# A helical minibinder against a DUF86 domain-containing protein

The starting design is a 75-residue minibinder that lays two helices against a DUF86 domain-containing protein from Alphaproteobacteria. All structures and binding outcomes here are computed predictions, and none comes from experiment.

Target: MLSRTAHNALIDIRFNIALIEDFVWGFDFETFERELKTVYATTRALEIISEASRRLPDELKARHPGLLWKQMQSAGNRYRHNDDGVEASLIWRTAHDSLPPLMAVVEAELAAADLEGRQESTDP

Starting design: DERRRLRRRLRALRARLPRLRAYHAEARRLYVEEARSPESDPDEVEYLLSVVEVFGALIERMEREIAEVEEALRQ

Here is the predicted structure of the unmutated complex.
């Protein structure tokens, strides 16, 4: 059963991935890299995703061993430790390579939680 | 040329808008559910409201750009 904390964390992740999809939409890397406001907004959304992933229970993460959970959870520190602030290439590749599989997991877990709620309510 | 570029941009914008609307509608639904819950978390309510506002603003911006491109193509 998914706790309110874990459920809210999944919701946070889903909306921030959706924001990042919008932020990067229409760019290639060269244009993205030059749009500093967009790079910073995407970076902040990734930090929120990283923080939310730490609120997910270990049993959820164990169901999805194909994701690099520990790398994701620590990613926010890497974004802040760069001397020039943000590494645009890292942000770009994370958004394009790592977020789509994470979104699939988040949507699957939310769908499973919703189905469990329906089964509970239909039990006499 | 310029008209072909505008038509490509219009198609891309129109293809993207339904996705933004879907996220906005979902955020509104979750906001209402959380705000009505007797176990609601005020921080989560405030967060969900901010998500509703962000997606609303993105939609409004995209709608304005669509209208501008449509007008330019009518000239």

The binder's first helix runs from the target's Trp25, past the acidic Asp22 and Glu21, over Ala18 and Phe15, and on to Arg4. Its second helix returns alongside, touching the target's Asn8, Asp12, Phe15, Asn16, Ala18, Leu19 and Asp22. Each variant is made from, and compared with, the best design so far, called the parent.

## Around the target's Asp22 and Trp25

The first edit changes binder arginine 16 to asparagine. The arginine forms a salt bridge with the target's Asp22 and packs against both Asp22 and Trp25. Predicted affinity falls sharply relative to the parent. No reliable pose emerges, probably because the short, neutral asparagine supplies neither the charge for Asp22 nor the long stem that lies against Trp25.

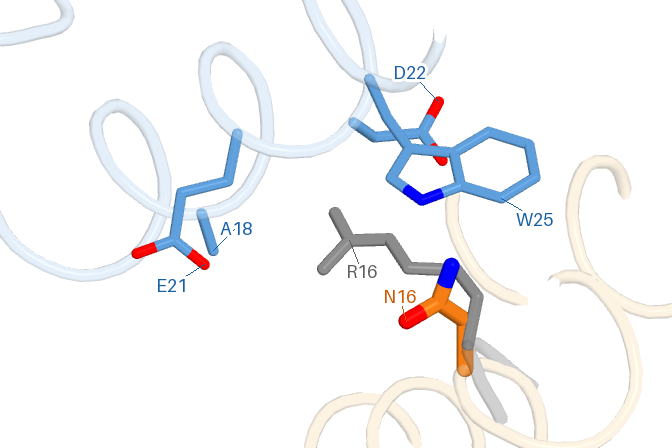
Arginine 16 to asparagine, laid onto the parent's pose near the target's Ala18, Glu21, Asp22 and Trp25, with the old side chain gray, the new one orange and target residues blue. Throughout, dashed lines are the polar contacts of just the one model drawn; some don't hold up in repeat predictions, and the text doesn't count them.

Binder methionine 62, which only grazes the target's Asp22, is changed to glutamine. The expectation is that this leaves binding about unchanged. Gln62 grazes Asp22 too, so the position seems to ask little of its side chain in this pose. Elsewhere, binder Glu26 and Val54 pick up the target's Phe15 and Leu19, respectively, while Glu39 loses a backbone hydrogen bond to the target's Arg4. The edit is not kept.

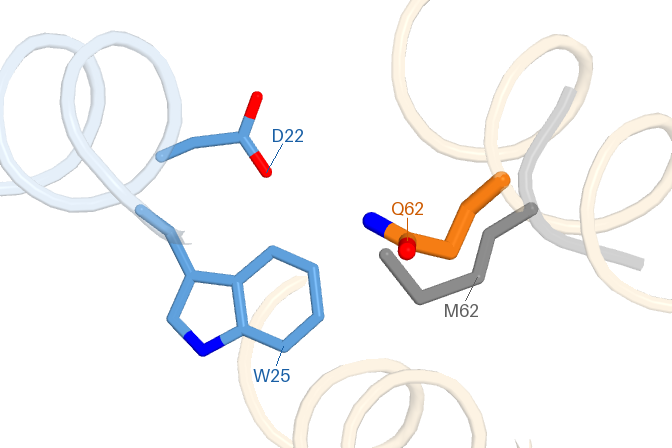
Methionine 62 to glutamine, with the target's Asp22 and Trp25.

The next variant changes binder leucine 13 to phenylalanine, arginine 16 to methionine, glutamate 44 to aspartate and phenylalanine 55 to isoleucine. On the target, Leu13 touches Trp25, Arg16 holds Asp22 and Trp25, Glu44 meets Asn8 near the like-charged Asp12, and Phe55 covers Phe15, Ala18 and Leu19. This variant is predicted to be a weaker binder than the parent. Its placement is uncertain. Removing the charge at position 16 is a plausible cause, though any of the edits could contribute.

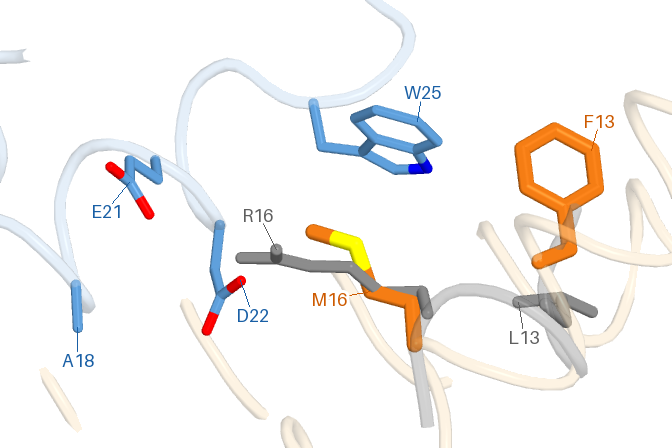
Arginine 16 to methionine and leucine 13 to phenylalanine, with the target's Ala18, Glu21, Asp22 and Trp25.

## Along the target's Phe15 helix

Another variant changes binder arginine 19 to methionine, tyrosine 23 to leucine, glutamate 39 to glutamine and tyrosine 47 to arginine. On the target, Arg19 pairs with Glu21, Tyr23 rests on Ala18 and Met103, Glu39 makes its backbone hydrogen bond to Arg4, and Tyr47 packs on Asp12 and hydrogen-bonds to Asn16. The variant behaves as a compromised binder in the prediction. It has no dependable pose, and the loss of a salt bridge cannot be separated from the loss of the aromatic rings.

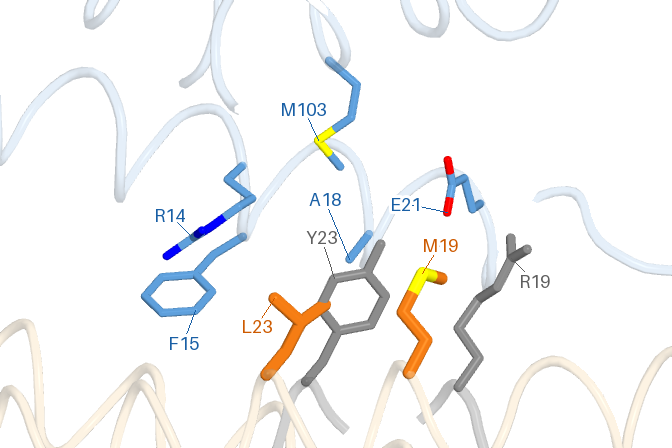
Tyrosine 23 to leucine and arginine 19 to methionine, with the target's Arg14, Phe15, Ala18, Glu21 and Met103.

Binder tyrosine 23, lying against the target's Ala18 and Met103, is changed to valine on its own. Placed in the parent, this edit shifts computed binding unfavorably. The complex is no longer modelled with confidence. Valine may be too short to cover the same surface, and its branched side chain is less suited to a helix.

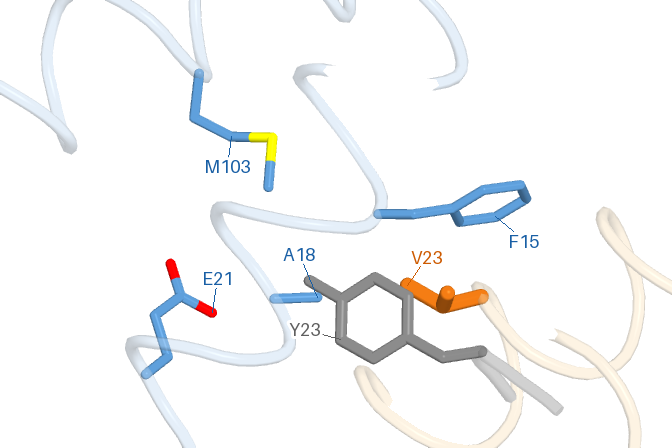
Tyrosine 23 to valine, with the target's Phe15, Ala18, Glu21 and Met103.

Changing binder tyrosine 47 to phenylalanine removes the hydroxyl from a residue that packs on the target's Asp12 and hydrogen-bonds to Asn16. Predicted affinity rises greatly relative to the parent. Phe47 keeps Asp12, gives up the hydrogen bond and gains the target's Phe15. Binder Glu26 also reaches Phe15, while Leu20 loosens from the target's Asp22. Nonpolar packing between the rings appears to be worth more here than the hydrogen bond. This variant becomes the parent.

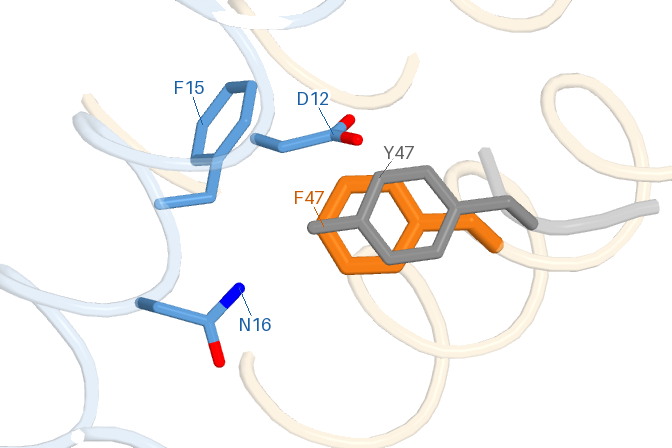
Tyrosine 47 to phenylalanine, with the target's Asp12, Phe15 and Asn16.

A set of binder leucines is changed together: leucine 20 to tryptophan, leucine 30 to isoleucine, leucine 48 to phenylalanine and leucine 58 to asparagine. Leu30 packs on the target's Ile11 and Phe15, which Leu48 only brushes, and Leu58 packs on Asp22, which Leu20 only brushes. The combination is expected to weaken binding greatly. No trustworthy pose remains. The larger rings may crowd the interface, or the asparagine may spoil nonpolar packing, but no edit can be singled out.

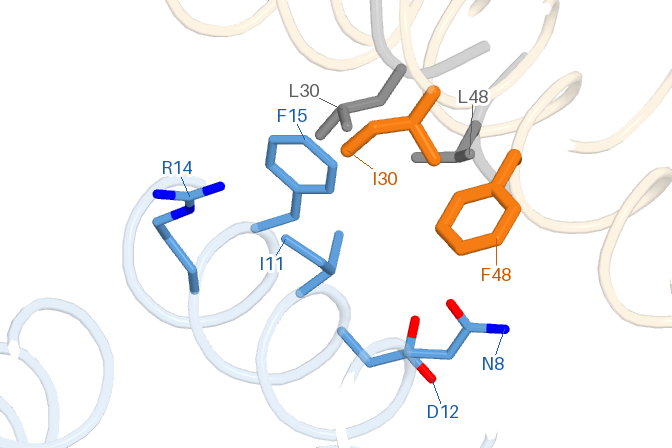
Leucine 30 to isoleucine and leucine 48 to phenylalanine, with the target's Asn8, Ile11, Asp12, Arg14 and Phe15.

## The ends of the interface

Binder leucine 13, which leans on the target's Trp25, is changed to alanine. The variant is modelled as a weaker binder than the parent. Ala13 makes no lasting contact with the target, although binder Arg16 gains packing against Asp22. A methyl group is probably too short to reach the tryptophan ring.

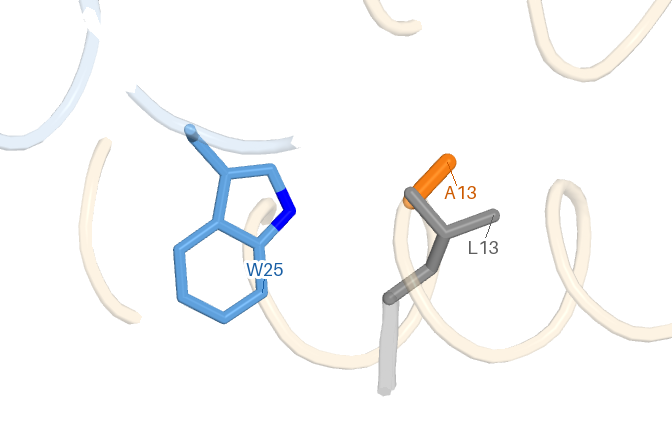
Leucine 13 to alanine, with the target's Trp25.

At the opposite end, binder glutamate 34 forms a salt bridge with the target's Arg4 and is changed to glutamine. In the model, this variant behaves as a severely compromised binder. Gln34 holds no steady contact, and the binder takes up a different pose. Since glutamine keeps the size but lacks the charge, the salt bridge likely helps fix the parent's particular orientation.

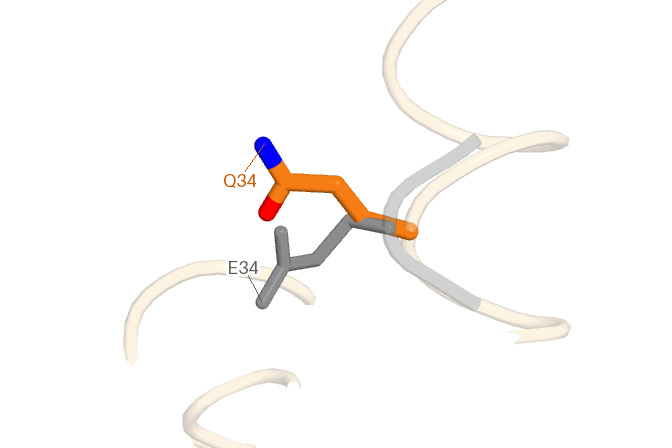
Glutamate 34 to glutamine, with the old binder laid onto the new pose and no target residue close enough to be drawn.

## The first helix, from Trp25 to Phe15 of the target

Binder leucine 20, in only slight contact with the target's Asp22, is changed to asparagine. The edit shifts the parent's predicted binding favorably. Asn20 hydrogen-bonds to Asp22, and the neighboring binder Arg19 gains a salt bridge to Asp22 and a hydrogen bond to the backbone of the target's Ala18. Binder Glu26 loses its packing on the target's Phe15. An amide that can donate a hydrogen bond presumably suits the carboxylate better than a hydrocarbon does. This variant becomes the parent.

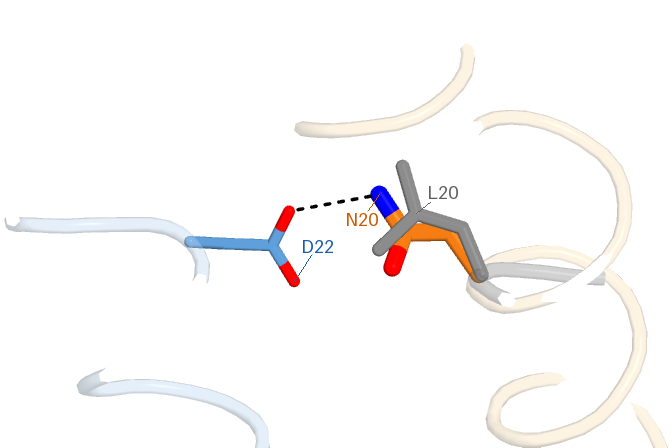
Leucine 20 to asparagine, with the target's Asp22.

Binder tyrosine 23, now packed on the target's Phe15 and Ala18, is changed to leucine alone. Computed affinity decreases relative to the parent. Leu23 keeps no consistent contact with the target. As with valine, a smaller side chain apparently fails to replace the ring when its surroundings are left as they are.

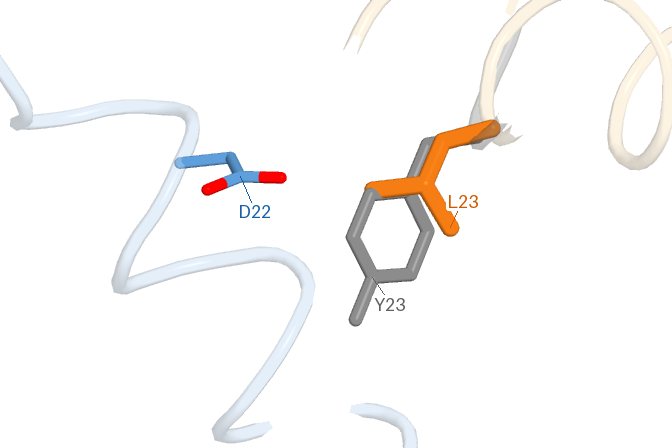
Tyrosine 23 to leucine, with the old binder laid onto the new pose and the target's Asp22 drawn.

Binder alanine 12, which sits against the target's Trp25, is changed to phenylalanine. The prediction is that this weakens binding greatly. Phe12 still touches Trp25, but binder Leu13 loses it, and binder Arg16 and Arg19 lose their hydrogen bonds to the target backbone at Glu21 and Ala18. The bulky ring may prop the helix away from the surface.

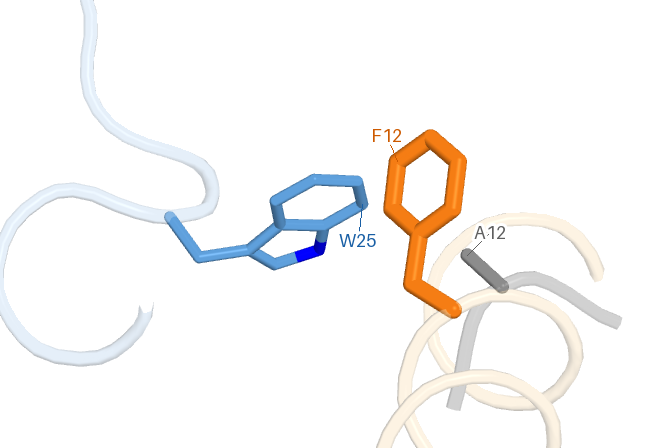
Alanine 12 to phenylalanine, with the target's Trp25.

Binder arginine 19 is changed to isoleucine. The arginine forms salt bridges with the target's Glu21 and Asp22 and hydrogen-bonds to the Ala18 backbone. The variant is predicted to be a much weaker binder than the parent. Ile19 finds no stable partner, binder Arg16 loses its backbone hydrogen bond, and binder Phe47 and Leu48 come off the target's Phe15. The long, positive side chain seems to help seat both helices by anchoring the acidic patch.

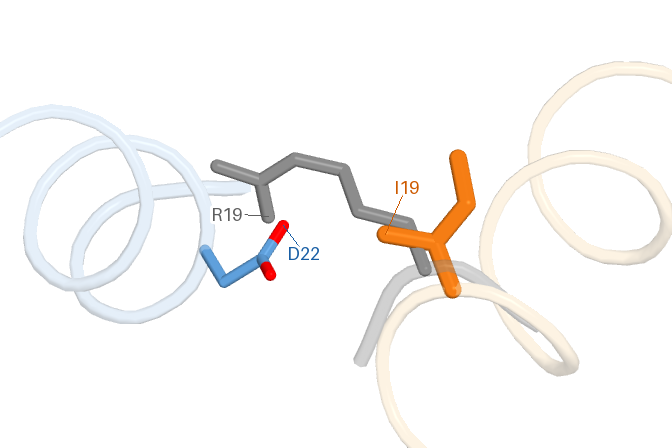
Arginine 19 to isoleucine, with the old binder laid onto the new pose and the target's Asp22 drawn.

Binder leucine 13, still against the target's Trp25, is next changed to valine. This variant behaves as a poorer binder in the computation. Val13 does not stay in touch with the target, binder Arg16 and Arg19 lose their backbone hydrogen bonds, and binder Leu48 leaves the target's Phe15. Taken with alanine, this suggests that being nonpolar is not enough and that leucine's reach matters.

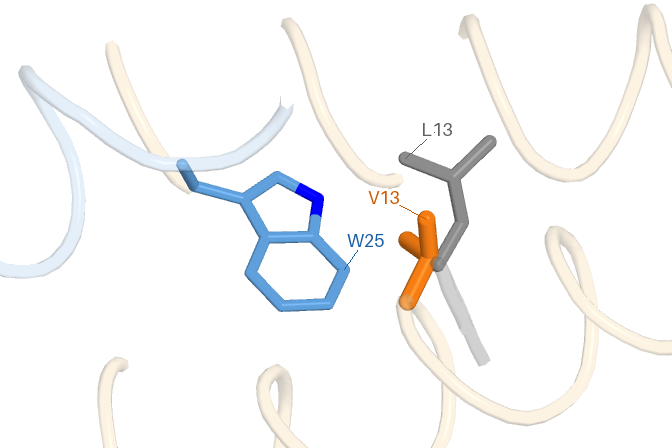
Leucine 13 to valine, with the target's Trp25.

Binder alanine 27, packed on the target's Phe15, is changed to glutamine. In the parent, this edit shifts predicted binding very unfavorably. No convincing pose is found. A longer, polar side chain probably does not fit where a methyl group lies close against the ring.

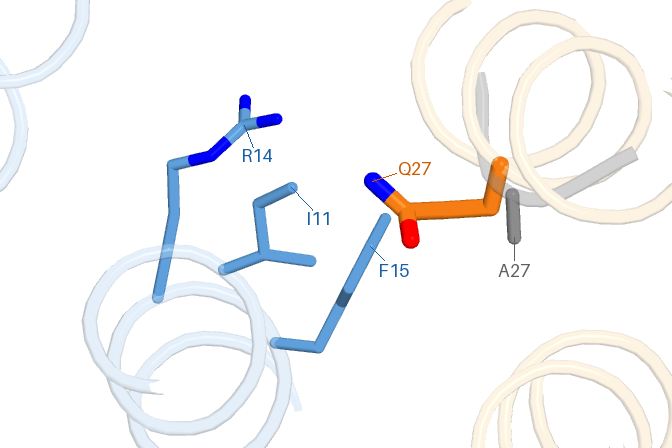
Alanine 27 to glutamine, laid onto the parent's pose, with the target's Ile11, Arg14 and Phe15.

## Both binder helices and the amino terminus

One variant changes binder arginine 16 to serine, arginine 19 to alanine, glutamate 44 to serine and phenylalanine 47 to tryptophan. On the target, the arginines engage Ala18, Glu21, Asp22 and Trp25 between them, Glu44 lies on Asn8 near Asp12, and Phe47 packs on Asp12 and Phe15. Predicted affinity drops steeply relative to the parent. The binder cannot be placed reliably. Losing the arginines could suffice, as replacing either one alone is costly, so the variant says little about the other edits.

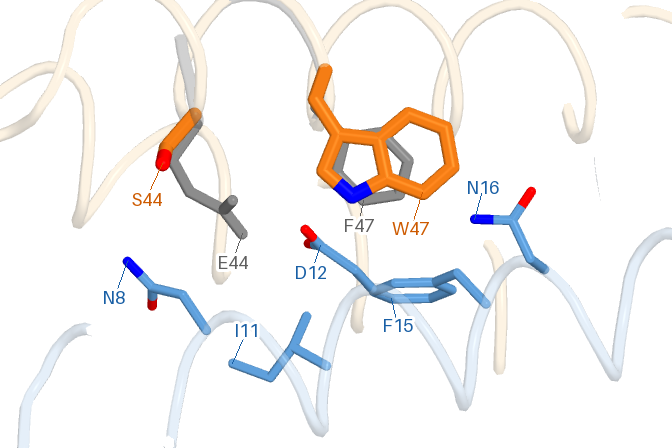
Phenylalanine 47 to tryptophan and glutamate 44 to serine, laid onto the parent's pose, with the target's Asn8, Ile11, Asp12, Phe15 and Asn16.

Another changes binder tyrosine 23 to leucine, glutamate 26 to lysine, glutamate 44 to methionine and serine 50 to valine. On the target, Tyr23 packs on Phe15 and Ala18, Glu26 forms a salt bridge with Arg14, and Glu44 meets Asn8 beside the like-charged Asp12. Ser50 has no regular partner. Together the edits are expected to strengthen binding.

The pose shifts. Leu23 packs on the target's Phe15, Ala18 and Asp22, Lys26 on Phe15, and Val50 on Lys37 and Tyr40, while Met44 grazes Ile48. Binder Arg19 and Asn20 add packing on Asp22, and Phe47 reaches the target's Leu19. Binder Ala27, Leu30 and Glu34 lose the target's Phe15, Ile11 and Arg4, respectively. New nonpolar contact and relief of charge repulsion may outweigh these losses, but no single edit can take the credit. Leu23, unfavorable alone, is evidently accommodated in this setting. The variant becomes the parent.

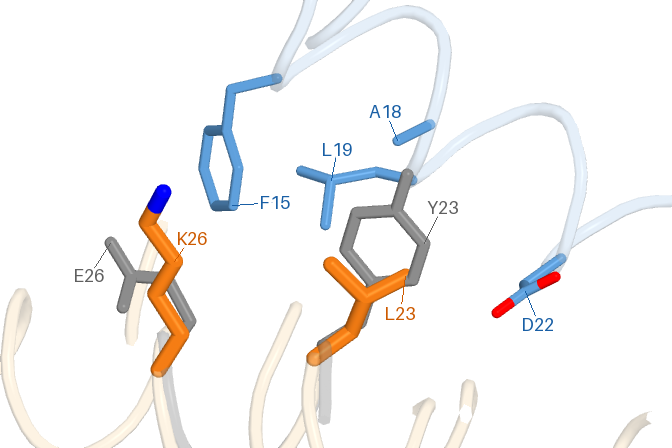
Tyrosine 23 to leucine and glutamate 26 to lysine, with the old binder laid onto the new pose and the target's Phe15, Ala18, Leu19 and Asp22 drawn.

Binder arginine 4, which has no sustained contact with the target, is changed to glutamate. The variant is essentially no different from the parent in predicted binding. Glu4 makes no such contact either, which probably explains why reversing the charge matters so little. The edit is not kept.

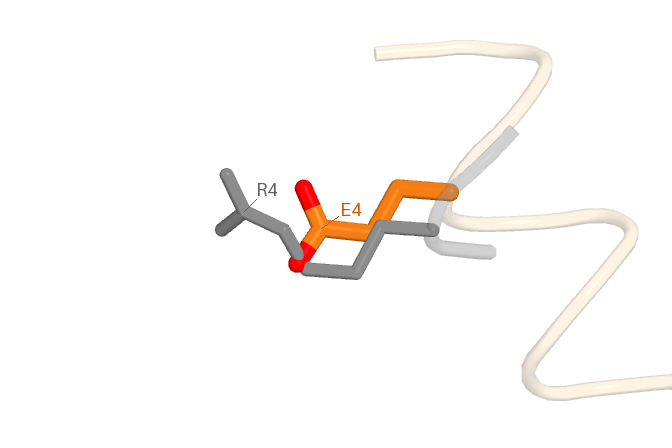
Arginine 4 to glutamate, with no target residue close enough to be drawn.

## The resulting interface

The best design carries tyrosine 47 to phenylalanine, leucine 20 to asparagine, tyrosine 23 to leucine, glutamate 26 to lysine, glutamate 44 to methionine and serine 50 to valine. It is predicted to bind far better than the starting design, and its interface is modelled with confidence.

Final design: DERRRLRRRLRALRARLPRNRALHAKARRLYVEEARSPESDPDMVEFLLVVVEVFGALIERMEREIAEVEEALRQ

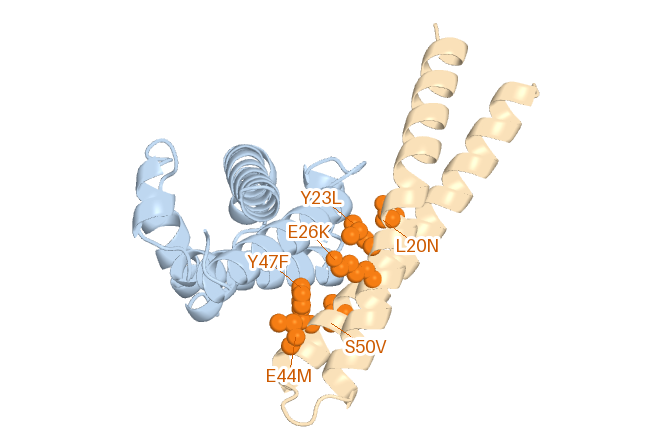
The whole final complex, with the target pale blue, the binder pale orange and the side chains that differ from the start as orange spheres.

The predictions favor a binder that meets the target's Glu21 and Asp22 with long, positive side chains at positions 16 and 19 and a hydrogen-bond donor, asparagine, at 20. Against the target's Trp25 they favor a small residue at 12 and leucine at 13. The target's Phe15 is covered by binder Leu23, Lys26 and Leu30.

On the second helix, the predictions favor phenylalanine over tyrosine at 47, which ends up against the target's Leu19, Arg44, Ala45 and Ile48. Binder Val50, Val51, Val54, Phe55 and Leu58 form a nonpolar face over the target's Leu19, Phe23, Phe27, Lys37, Thr38 and Tyr40. Binder Glu53 and Arg61 border it with salt bridges to the target's Lys37 and Glu35, and Met62 meets Trp25. Those contacts describe the final model and are not individually tested in it.

The predictions argue against removing either interface arginine, adding bulk at 12 or shortening 13. Before the pose shifts, they also disfavor glutamine at 27 or 34 and a smaller residue at 23 on its own, so what these positions need appears to depend on how the binder sits.